Editing a minibinder against the arginine repressor

The target is the arginine repressor, or possibly one domain of it: MSQDAALDGHILNIVQTEKIAEQIDLQNSLKVRGYTIPQATLSRRLKKLKIAKIGGTYQVVDYNVPNLPLVLNLQVSDYGLIVLHTHPGNANSLAFFIDRKFVSFSFQPIQNSGILGTIAGDDTVLLIVKSKEQLKHVIQLLYDEFPYLKK

The starting design was an 86-residue minibinder: SPEDDEIAENIAEALLKTGKKRLEIYGRQGFSEKELEAVYRVYDKLFEVIFEIFAGTGDRAKLSPIFRRPRREFRRYFRRFLRRNS

Modelled complex:
């Protein structure tokens, strides 16, 4: 949808996966991801996203505001399982979101997404792909849904 | 390997917990018995699929009980769950 939503996703991912001490470091990380933005714009986005400097690094300080499920990273295991990491306590809500969008329970029109189902721990979601041949397709669907995971 | 067996055990336990939680959530959302059976069948199938993934590179005899026990527990849970929601 909007470039603002994609930009915000990248900012959230960076501050939660990298140790960012200065706004210039955040600007540089965004530039690597294809976003060149003025400092004033970045400052407004940080305030909106409830990101503040705590103990020398930028951190999200208020997770109580409703957000889209945040995926910290995507990995593929040697077994061909897709692994999505979340903040502690968020795995079930992410898995539920994926279930509702991509996993058919036979009472809705079947979308052939290639995702058979999900397993959720506390901070980890495992996606079970129908076959290894569909793995690349499923990863692309996840990048389309969570574009900030592309590096 | 022993590390792979431990990973498999953790996944099987997580799958059981996930399946139970999904049935409870969808039950509270008013899913019919037929819809809840469809949810159950998806998660029941996942035990088999994940077992086969690990069995392809591991010791089938060691892996079988790791998935079979929680799968059986999930089946018992589903039967109790349906009685509560009937």
């Amino acid at each position: 949808m909007s470039q603002d939503a994609a930009l915000d996703g990248h900012i959230l991912n960076i501050v939660q996966t990298e140790k960012i001490a200065e706004q210039i470091d955040l600007q540089n990380s965004l530039k690597v991801r294809g976003y060149t933005i003025p400092q004033a714009t970045l400052s407004r986005r940080l305030k909106k996203l409830k990101i503040a400097k705590i103990g020398g690094t930028y951190q999200v300080v208020d997770y109580n505001v409703p957000n889209l499920p945040l995926v910290l990273n995507l990995q593929v295991s040697d077994y061909g399982l897709i692994v999505l990491h979340t903040h502690p306590g968020n795995a079930n809500s992410l898995a539920f979101f994926i279930d509702r969008k991509f996993v058919s329970f036979s009472f809705q029109p079947i979308q052939n997404s290639g995702i058979l189902g999900t397993i959720a721990g506390d901070d980890t979601v495992l996606l079970i792909v129908k076959s290894k041949e569909q793995l690349k397709h499923v990863i692309q669907l996840l990048y389309d849904e969570f574009p900030y995971l592309k590096k | 390997s022993p590390e792979d067996d431990e990973i498999a055990e953790n996944i099987a336990e997580a799958l059981l917990k996930t399946g139970k939680k999904r049935l409870e959530i969808y039950g509270r959302q008013g899913f019919s018995e037929k819809e809840l059976e469809a949810v159950y069948r998806v998660y029941d199938k996942l035990f088999e699929v994940i077992f086969e993934i690990f069995a392809g590179t591991g010791d089938r005899a060691k892996l079988s009980p790791i998935f079979r026990r929680p799968r059986r527990e999930f089946r018992r849970y589903f039967r109790r769950f349906l009685r509560r929601n009937s």

The binder laid two helices and their connecting loop against the target. The site included a target helix bearing Asn92, Phe96, Asp99 and Arg100, strands bearing Leu116 through Ala120, Leu126 and Ile128, and loops bearing Tyr79, Phe105 and Phe107. All structures and outcomes here were computed from predicted interfaces, not measured. Each step edited the parent, meaning the best binder so far, and was compared with it.

The first step was p.Ile11Glu, in helix 1, where isoleucine rested against target Leu126. Predicted binding was weaker, and the starting design remained the parent. The glutamate only grazed target Ile119 and Leu126. A carboxylate is costly to strip of water, and these hydrocarbon neighbours probably offered nothing in return.

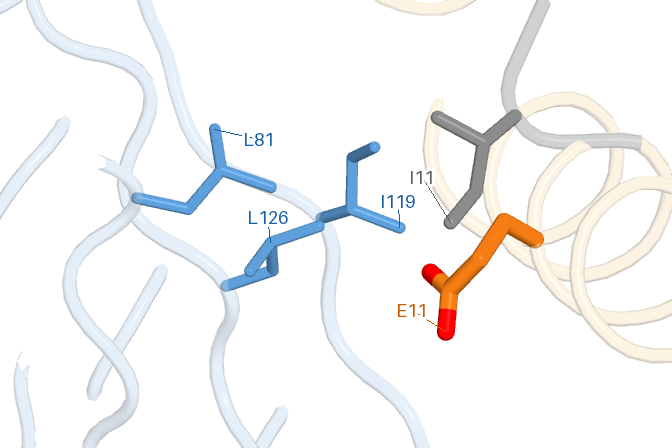
Binder edit p.Ile11Glu near target Leu81, Ile119 and Leu126, with the old side chain gray, the new one orange and target residues blue. Dashes in these pictures mark polar contacts in a single prediction; the text counts only contacts that most of the models share.

In helix 2, p.Ile50Leu replaced a side chain that touched target Ile128. The edit was predicted to strengthen binding and was carried forward. Leucine touched the same residue, so the contacts do not explain the gain. It branches farther from the backbone than isoleucine and generally suits helices better, which may have helped.

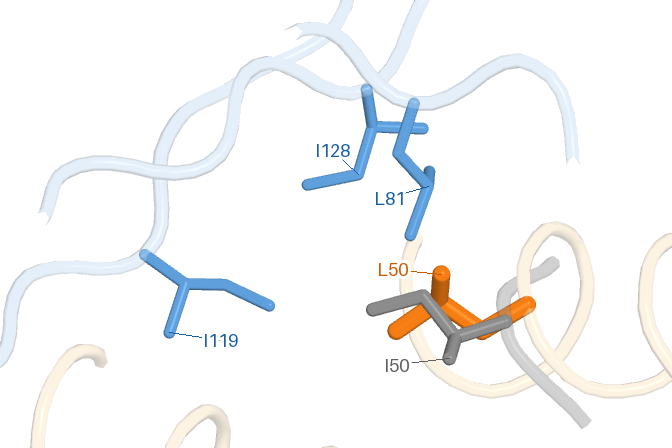
Binder edit p.Ile50Leu near target Leu81, Ile119 and Ile128.

Next came p.Ile25Gln + p.Gly27Phe, both in helix 1. Ile25 lay against target Phe96, while Gly27 had no lasting target contact. The pair came out ahead in the prediction and joined the parent. Gln25 still met Phe96 and added a hydrogen bond to target Asn92, and binder Gln29 gained one to target Arg100. Phe27 stayed off the target, though replacing glycine can steady a helix. Neither edit can be credited alone.

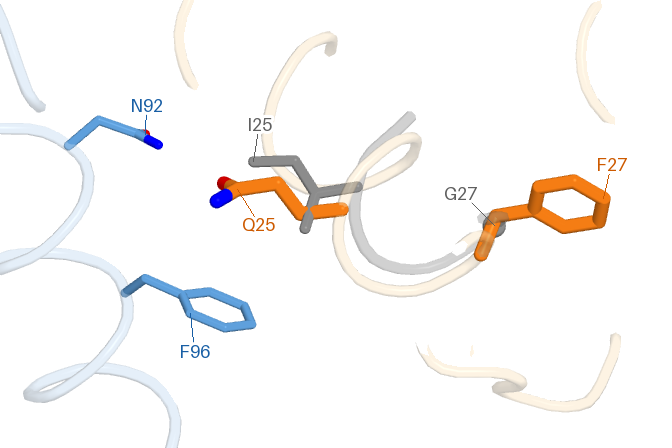
Binder edits p.Ile25Gln + p.Gly27Phe with target Asn92 and Phe96.

The edit p.Thr18Ala shortened a helix 1 residue that touched target Ile119 and hydrogen-bonded to the backbone of Ala120. By the model, this variant was less likely to bind, and it was dropped. Alanine still reached Ile119, but without a hydroxyl it could not make the hydrogen bond, a plausible part of the loss.

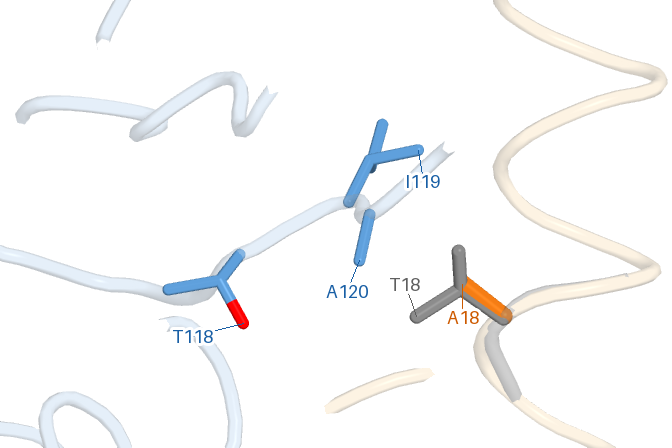
Binder edit p.Thr18Ala near target Thr118, Ile119 and Ala120, with the old binder laid onto the new pose.

The step p.Arg22Ile + p.Gln25Leu changed neighbouring turns of helix 1. Arg22 formed a salt bridge with target Asp99 and hydrogen-bonded to Thr118; both old residues also touched target Phe96 and bonded to Asn92. Predicted binding was much weaker, so the parent stood. Ile22 hardly reached Asp99, and Leu25 kept only the Phe96 contact. Leaving the target's polar groups without these partners was the likely cost, though each edit's share was unresolved.

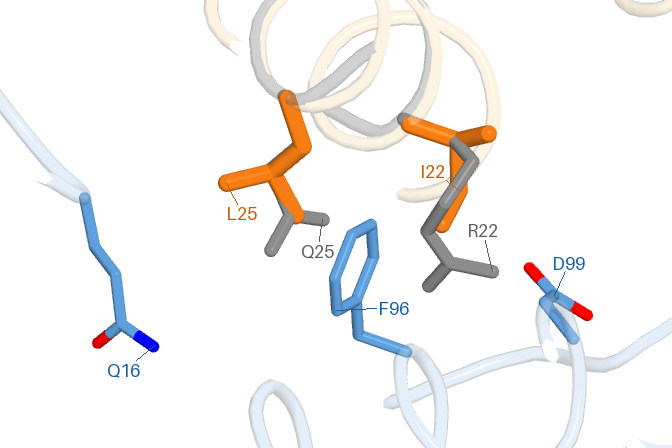
Binder edits p.Arg22Ile + p.Gln25Leu with target Gln16, Phe96 and Asp99, the old binder laid onto the new pose.

With p.Val39Thr, the change fell on a helix 2 valine lying against target Phe105. It came out behind in the prediction and was discarded. Threonine has nearly the same shape and kept the contact, but trades a methyl for a hydroxyl, which probably suited the aromatic ring less well.

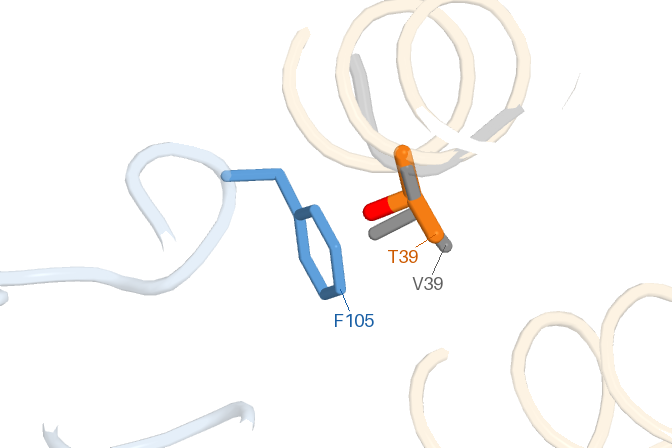
Binder edit p.Val39Thr beside target Phe105.

Near the start of helix 1, p.Asp4Leu replaced an aspartate hydrogen-bonded to target Tyr79. Predicted binding was about the same, and the parent was retained. Leucine leaned on the tyrosine instead. Tyrosine offers both a hydroxyl and a ring, so one kind of contact may have substituted for the other.

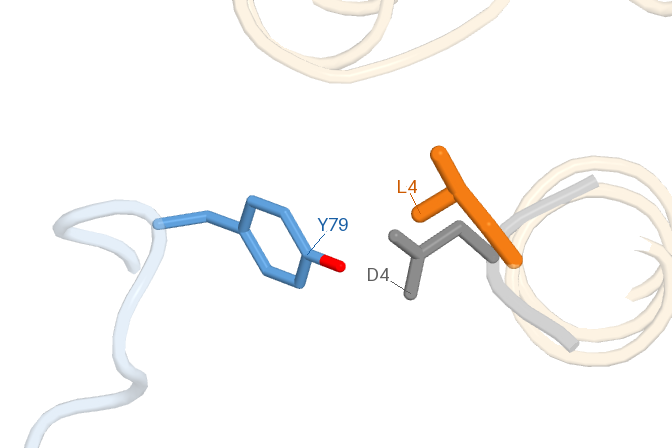
Binder edit p.Asp4Leu beside target Tyr79.

The step p.Ile7Tyr + p.Leu46Ser involved both helices. Ile7 only brushed target Tyr79, whereas Leu46 sat against target Leu116, Gly117 and Ile128. The pair was predicted to weaken binding and was not kept. Tyr7 made fuller contact with Tyr79, but Ser46 scarcely reached the leucine's former partners. Lost hydrophobic packing on the strands is a reasonable explanation, although neither edit was tested alone.

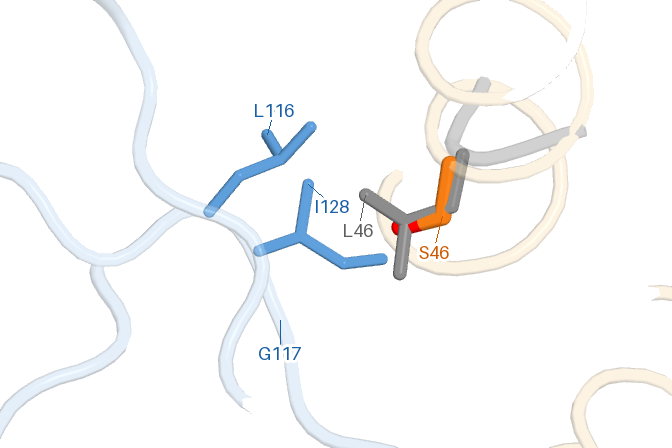
Binder edit p.Leu46Ser near target Leu116, Gly117 and Ile128, with the old binder laid onto the new pose.

Then p.Gln25Glu put a charge on the residue that touched target Phe96 and hydrogen-bonded to Asn92. The prediction was essentially unchanged, and Gln25 stayed. Glutamate lost the hydrogen bond and made only glancing contact with Phe96, suggesting that these glutamine contacts contributed little.

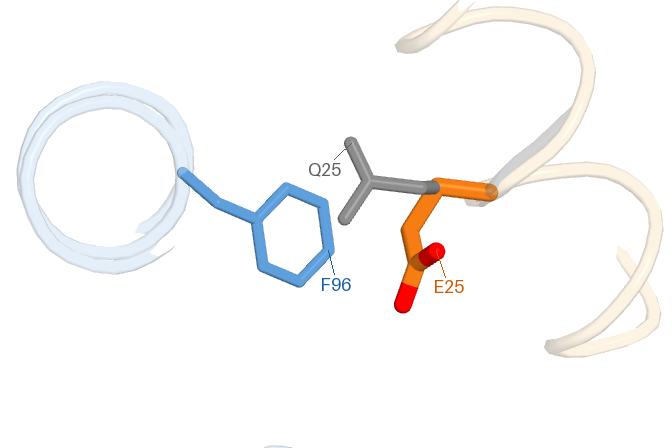
Binder edit p.Gln25Glu near target Phe96, with the old binder laid onto the new pose.

The edit p.Thr18Glu returned to the threonine on target Ile119 and the Ala120 backbone. Predicted binding was weaker, and threonine was retained. Glutamate preserved both interactions and also pressed against Ala120, but binder Arg22 lost its contacts with target Phe96 and Thr118. The longer, charged side chain may have disturbed its neighbours. Together with the alanine result, this suggested that the position needed compactness as well as a hydrogen bond.

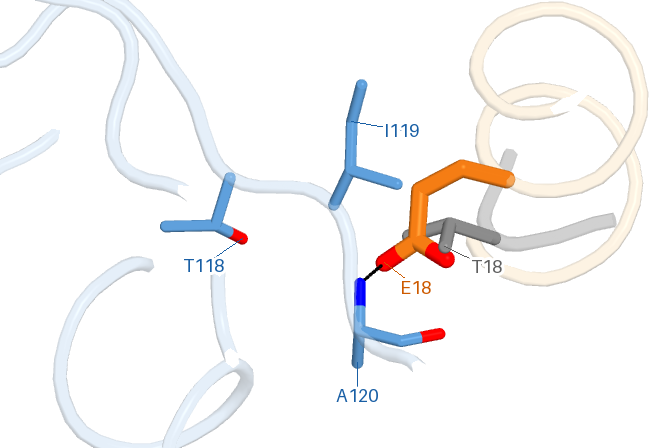
Binder edit p.Thr18Glu near target Thr118, Ile119 and Ala120.

In p.Gln29Glu + p.Gly56Pro, the helix 1 glutamine had touched target Phe96 and hydrogen-bonded to Arg100, while the helix 2 glycine made no consistent target contact. The model rated this variant more likely to bind, and it became the parent. Glu29 stayed on Phe96 and formed a salt bridge with Arg100, and binder Phe31 and Ala38 gained contact with target Phe107. Charge pairing is an attractive explanation, but Pro56, though clear of the target, may have contributed by restricting the backbone.

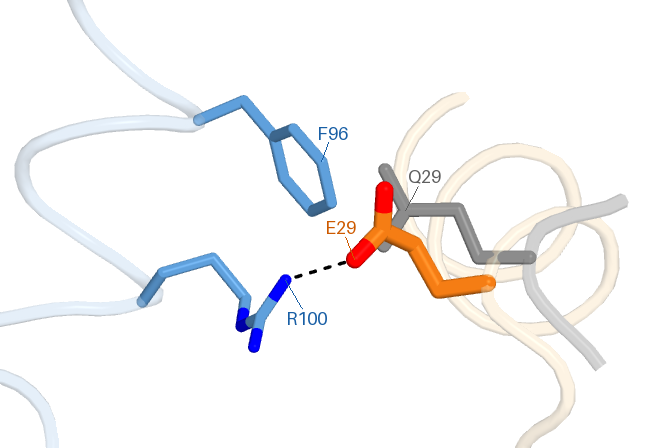
Binder edit p.Gln29Glu with target Phe96 and Arg100.

The following step was p.Ile7Met + p.Arg22Leu. Ile7 now rested on target Tyr79, and Arg22 lay against target Phe96 and Asp99, forming a salt bridge with Asp99 and a hydrogen bond to Thr118. The pair came out behind in the prediction and was set aside. Met7 kept the tyrosine contact, and Leu22 kept the packing but neither polar interaction. That pointed toward position 22, without isolating it.

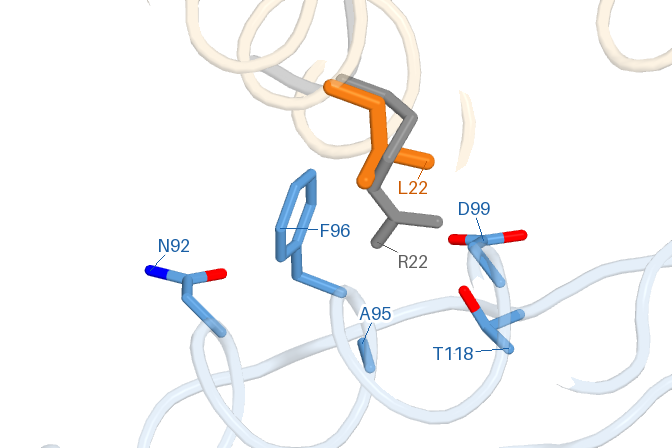
Binder edit p.Arg22Leu near target Asn92, Ala95, Phe96, Asp99 and Thr118.

The edit p.Leu15Ala trimmed a helix 1 leucine that met target Ile119. It was predicted to weaken binding greatly and was rejected. Alanine still touched Ile119, but binder Arg22 lost its bond to target Thr118, and binder Tyr26 lost one to target Asp99. The leucine's bulk probably filled space and helped seat the helix, so a surviving contact was not necessarily an equivalent one.

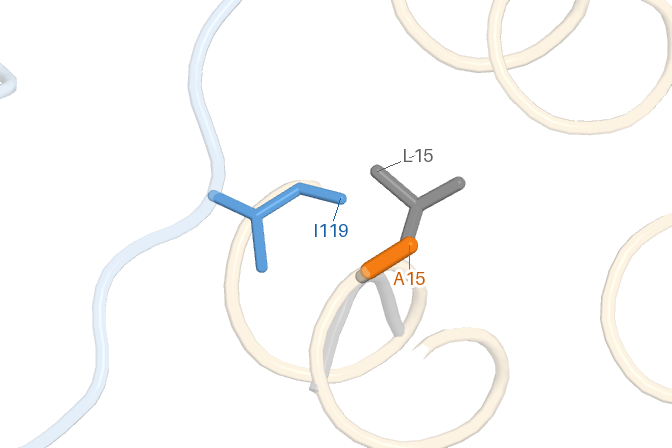
Binder edit p.Leu15Ala beside target Ile119.

The step p.Lys21Leu + p.Ala38Leu altered a helix 1 lysine lying on target Asn92 and a helix 2 alanine against target Phe107. By the model, the variant was far less likely to bind, and the parent stood. No reliable placement of the binder emerged, so there were no new contacts to interpret. Crowding at position 38 and a poorer match to the polar Asn92 are both only guesses.

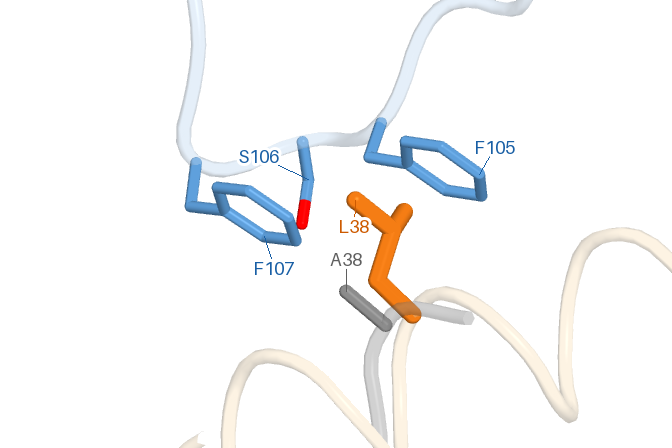
Binder edit p.Ala38Leu near target Phe105, Ser106 and Phe107, with the variant laid onto the earlier design's pose.

In helix 2, p.Tyr43Arg replaced a tyrosine that touched target Asp99 and hydrogen-bonded to Asp99 and Thr118, including the latter's backbone. Predicted binding fell sharply, and tyrosine stayed. The binder shifted, Arg43 found no stable target contact, and binder Arg22 lost its bond to Thr118. A positive charge near an aspartate was not enough. The rigid ring probably held its hydroxyl in a position that flexible arginine could not reproduce.

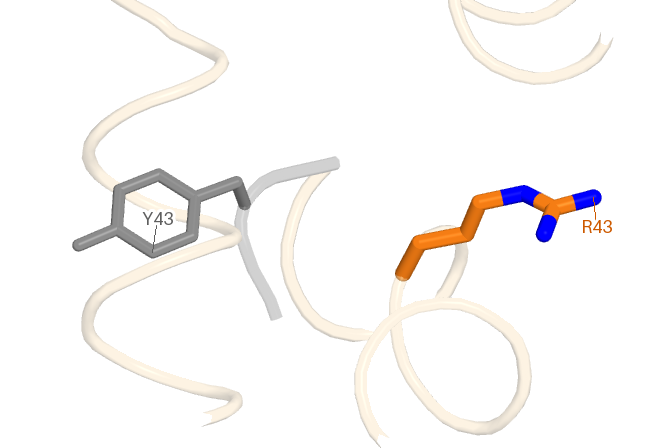
Binder edit p.Tyr43Arg, with the old binder laid onto the new pose and no target residue close enough to be drawn.

On its own, p.Arg22Leu changed the arginine that touched target Phe96 and bonded to Asp99 and Thr118. It was predicted to weaken binding and was dropped. Leucine again kept the packing without the salt bridge or hydrogen bond. This showed that the edit needed no help from Met7 to cause a loss, and suggested that arginine's charged tip mattered.

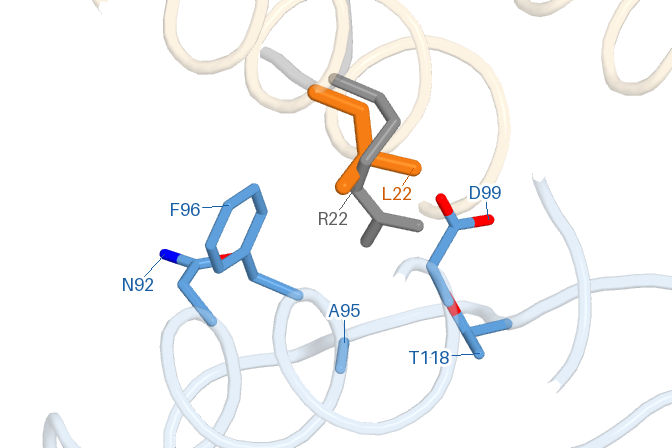
Binder edit p.Arg22Leu with target Asn92, Ala95, Phe96, Asp99 and Thr118.

The edit p.Asp4Glu lengthened the acid that both touched and hydrogen-bonded to target Tyr79. It came out level in the prediction, leaving the parent unchanged. Glutamate kept the hydrogen bond but not the packing. As with leucine, this end of the helix appeared tolerant.

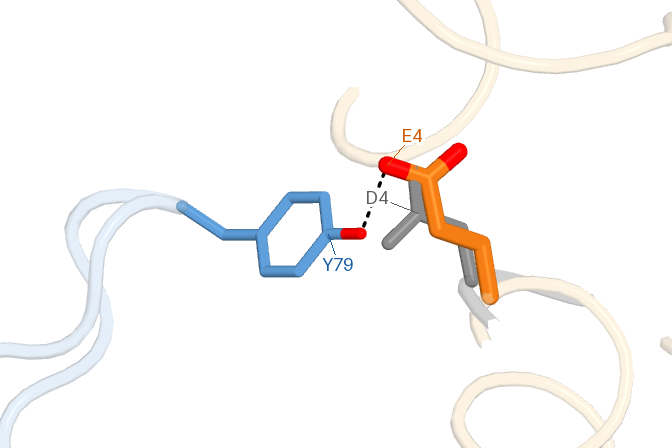
Binder edit p.Asp4Glu beside target Tyr79, with the old binder laid onto the new pose.

The step p.Leu46Tyr + p.Phe54Leu changed helix 2 where Leu46 met target Leu116, Gly117 and Ile128, and Phe54 met target Tyr79. The pair came out far behind in the prediction and was discarded. Both new residues kept those contacts, and Tyr46 added hydrogen bonding to the backbone of Leu116 and Gly117. However, binder Arg22 lost its packing on target Asp99 and its bond to Thr118. The larger ring may have displaced the helices, though Leu54 could share the responsibility.

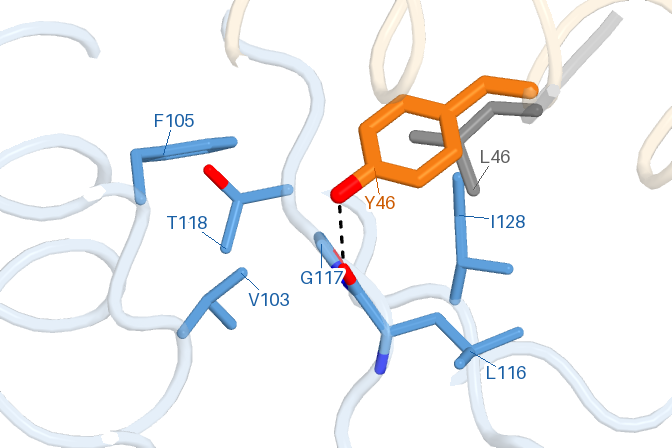
Binder edit p.Leu46Tyr near target Val103, Phe105, Leu116, Gly117, Thr118 and Ile128.

The best design carried p.Ile25Gln + p.Gly27Phe + p.Gln29Glu + p.Ile50Leu + p.Gly56Pro. Its predicted binding was much stronger than the starting design's, and its interface was modelled with confidence.

Its sequence was: SPEDDEIAENIAEALLKTGKKRLEQYFREGFSEKELEAVYRVYDKLFEVLFEIFAPTGDRAKLSPIFRRPRREFRRYFRRFLRRNS

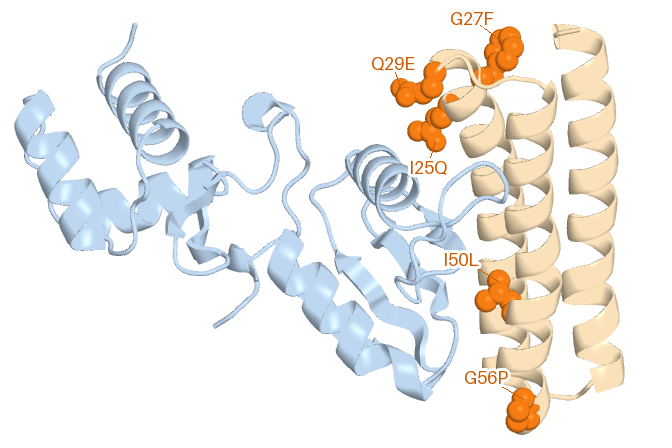
The whole final complex, with the target pale blue, the binder pale orange and side chains that differ from the start as orange spheres.

For this target, the predictions favor hydrophobic packing around a precisely placed polar cluster. Binder Ile11, Leu15 and Leu50 cover target Leu126, Ile119 and Ile128, and binder Val39 meets target Phe105. Binder Leu46 also appears well sized for the strands, although it was only changed in pairs. The polar cluster needs arginine at binder position 22 and tyrosine at 43, both engaging target Asp99 and Thr118, with a compact threonine at 18 bonding to the target's Ala120 backbone. An acid at binder position 29 opposite target Arg100 looks favorable, though it was never isolated, while positions 4 and 25 allow some variation. The predictions argue against putting polar groups on the hydrophobic patches, shrinking binder Leu15, or accepting extra contacts that unsettle binder Arg22.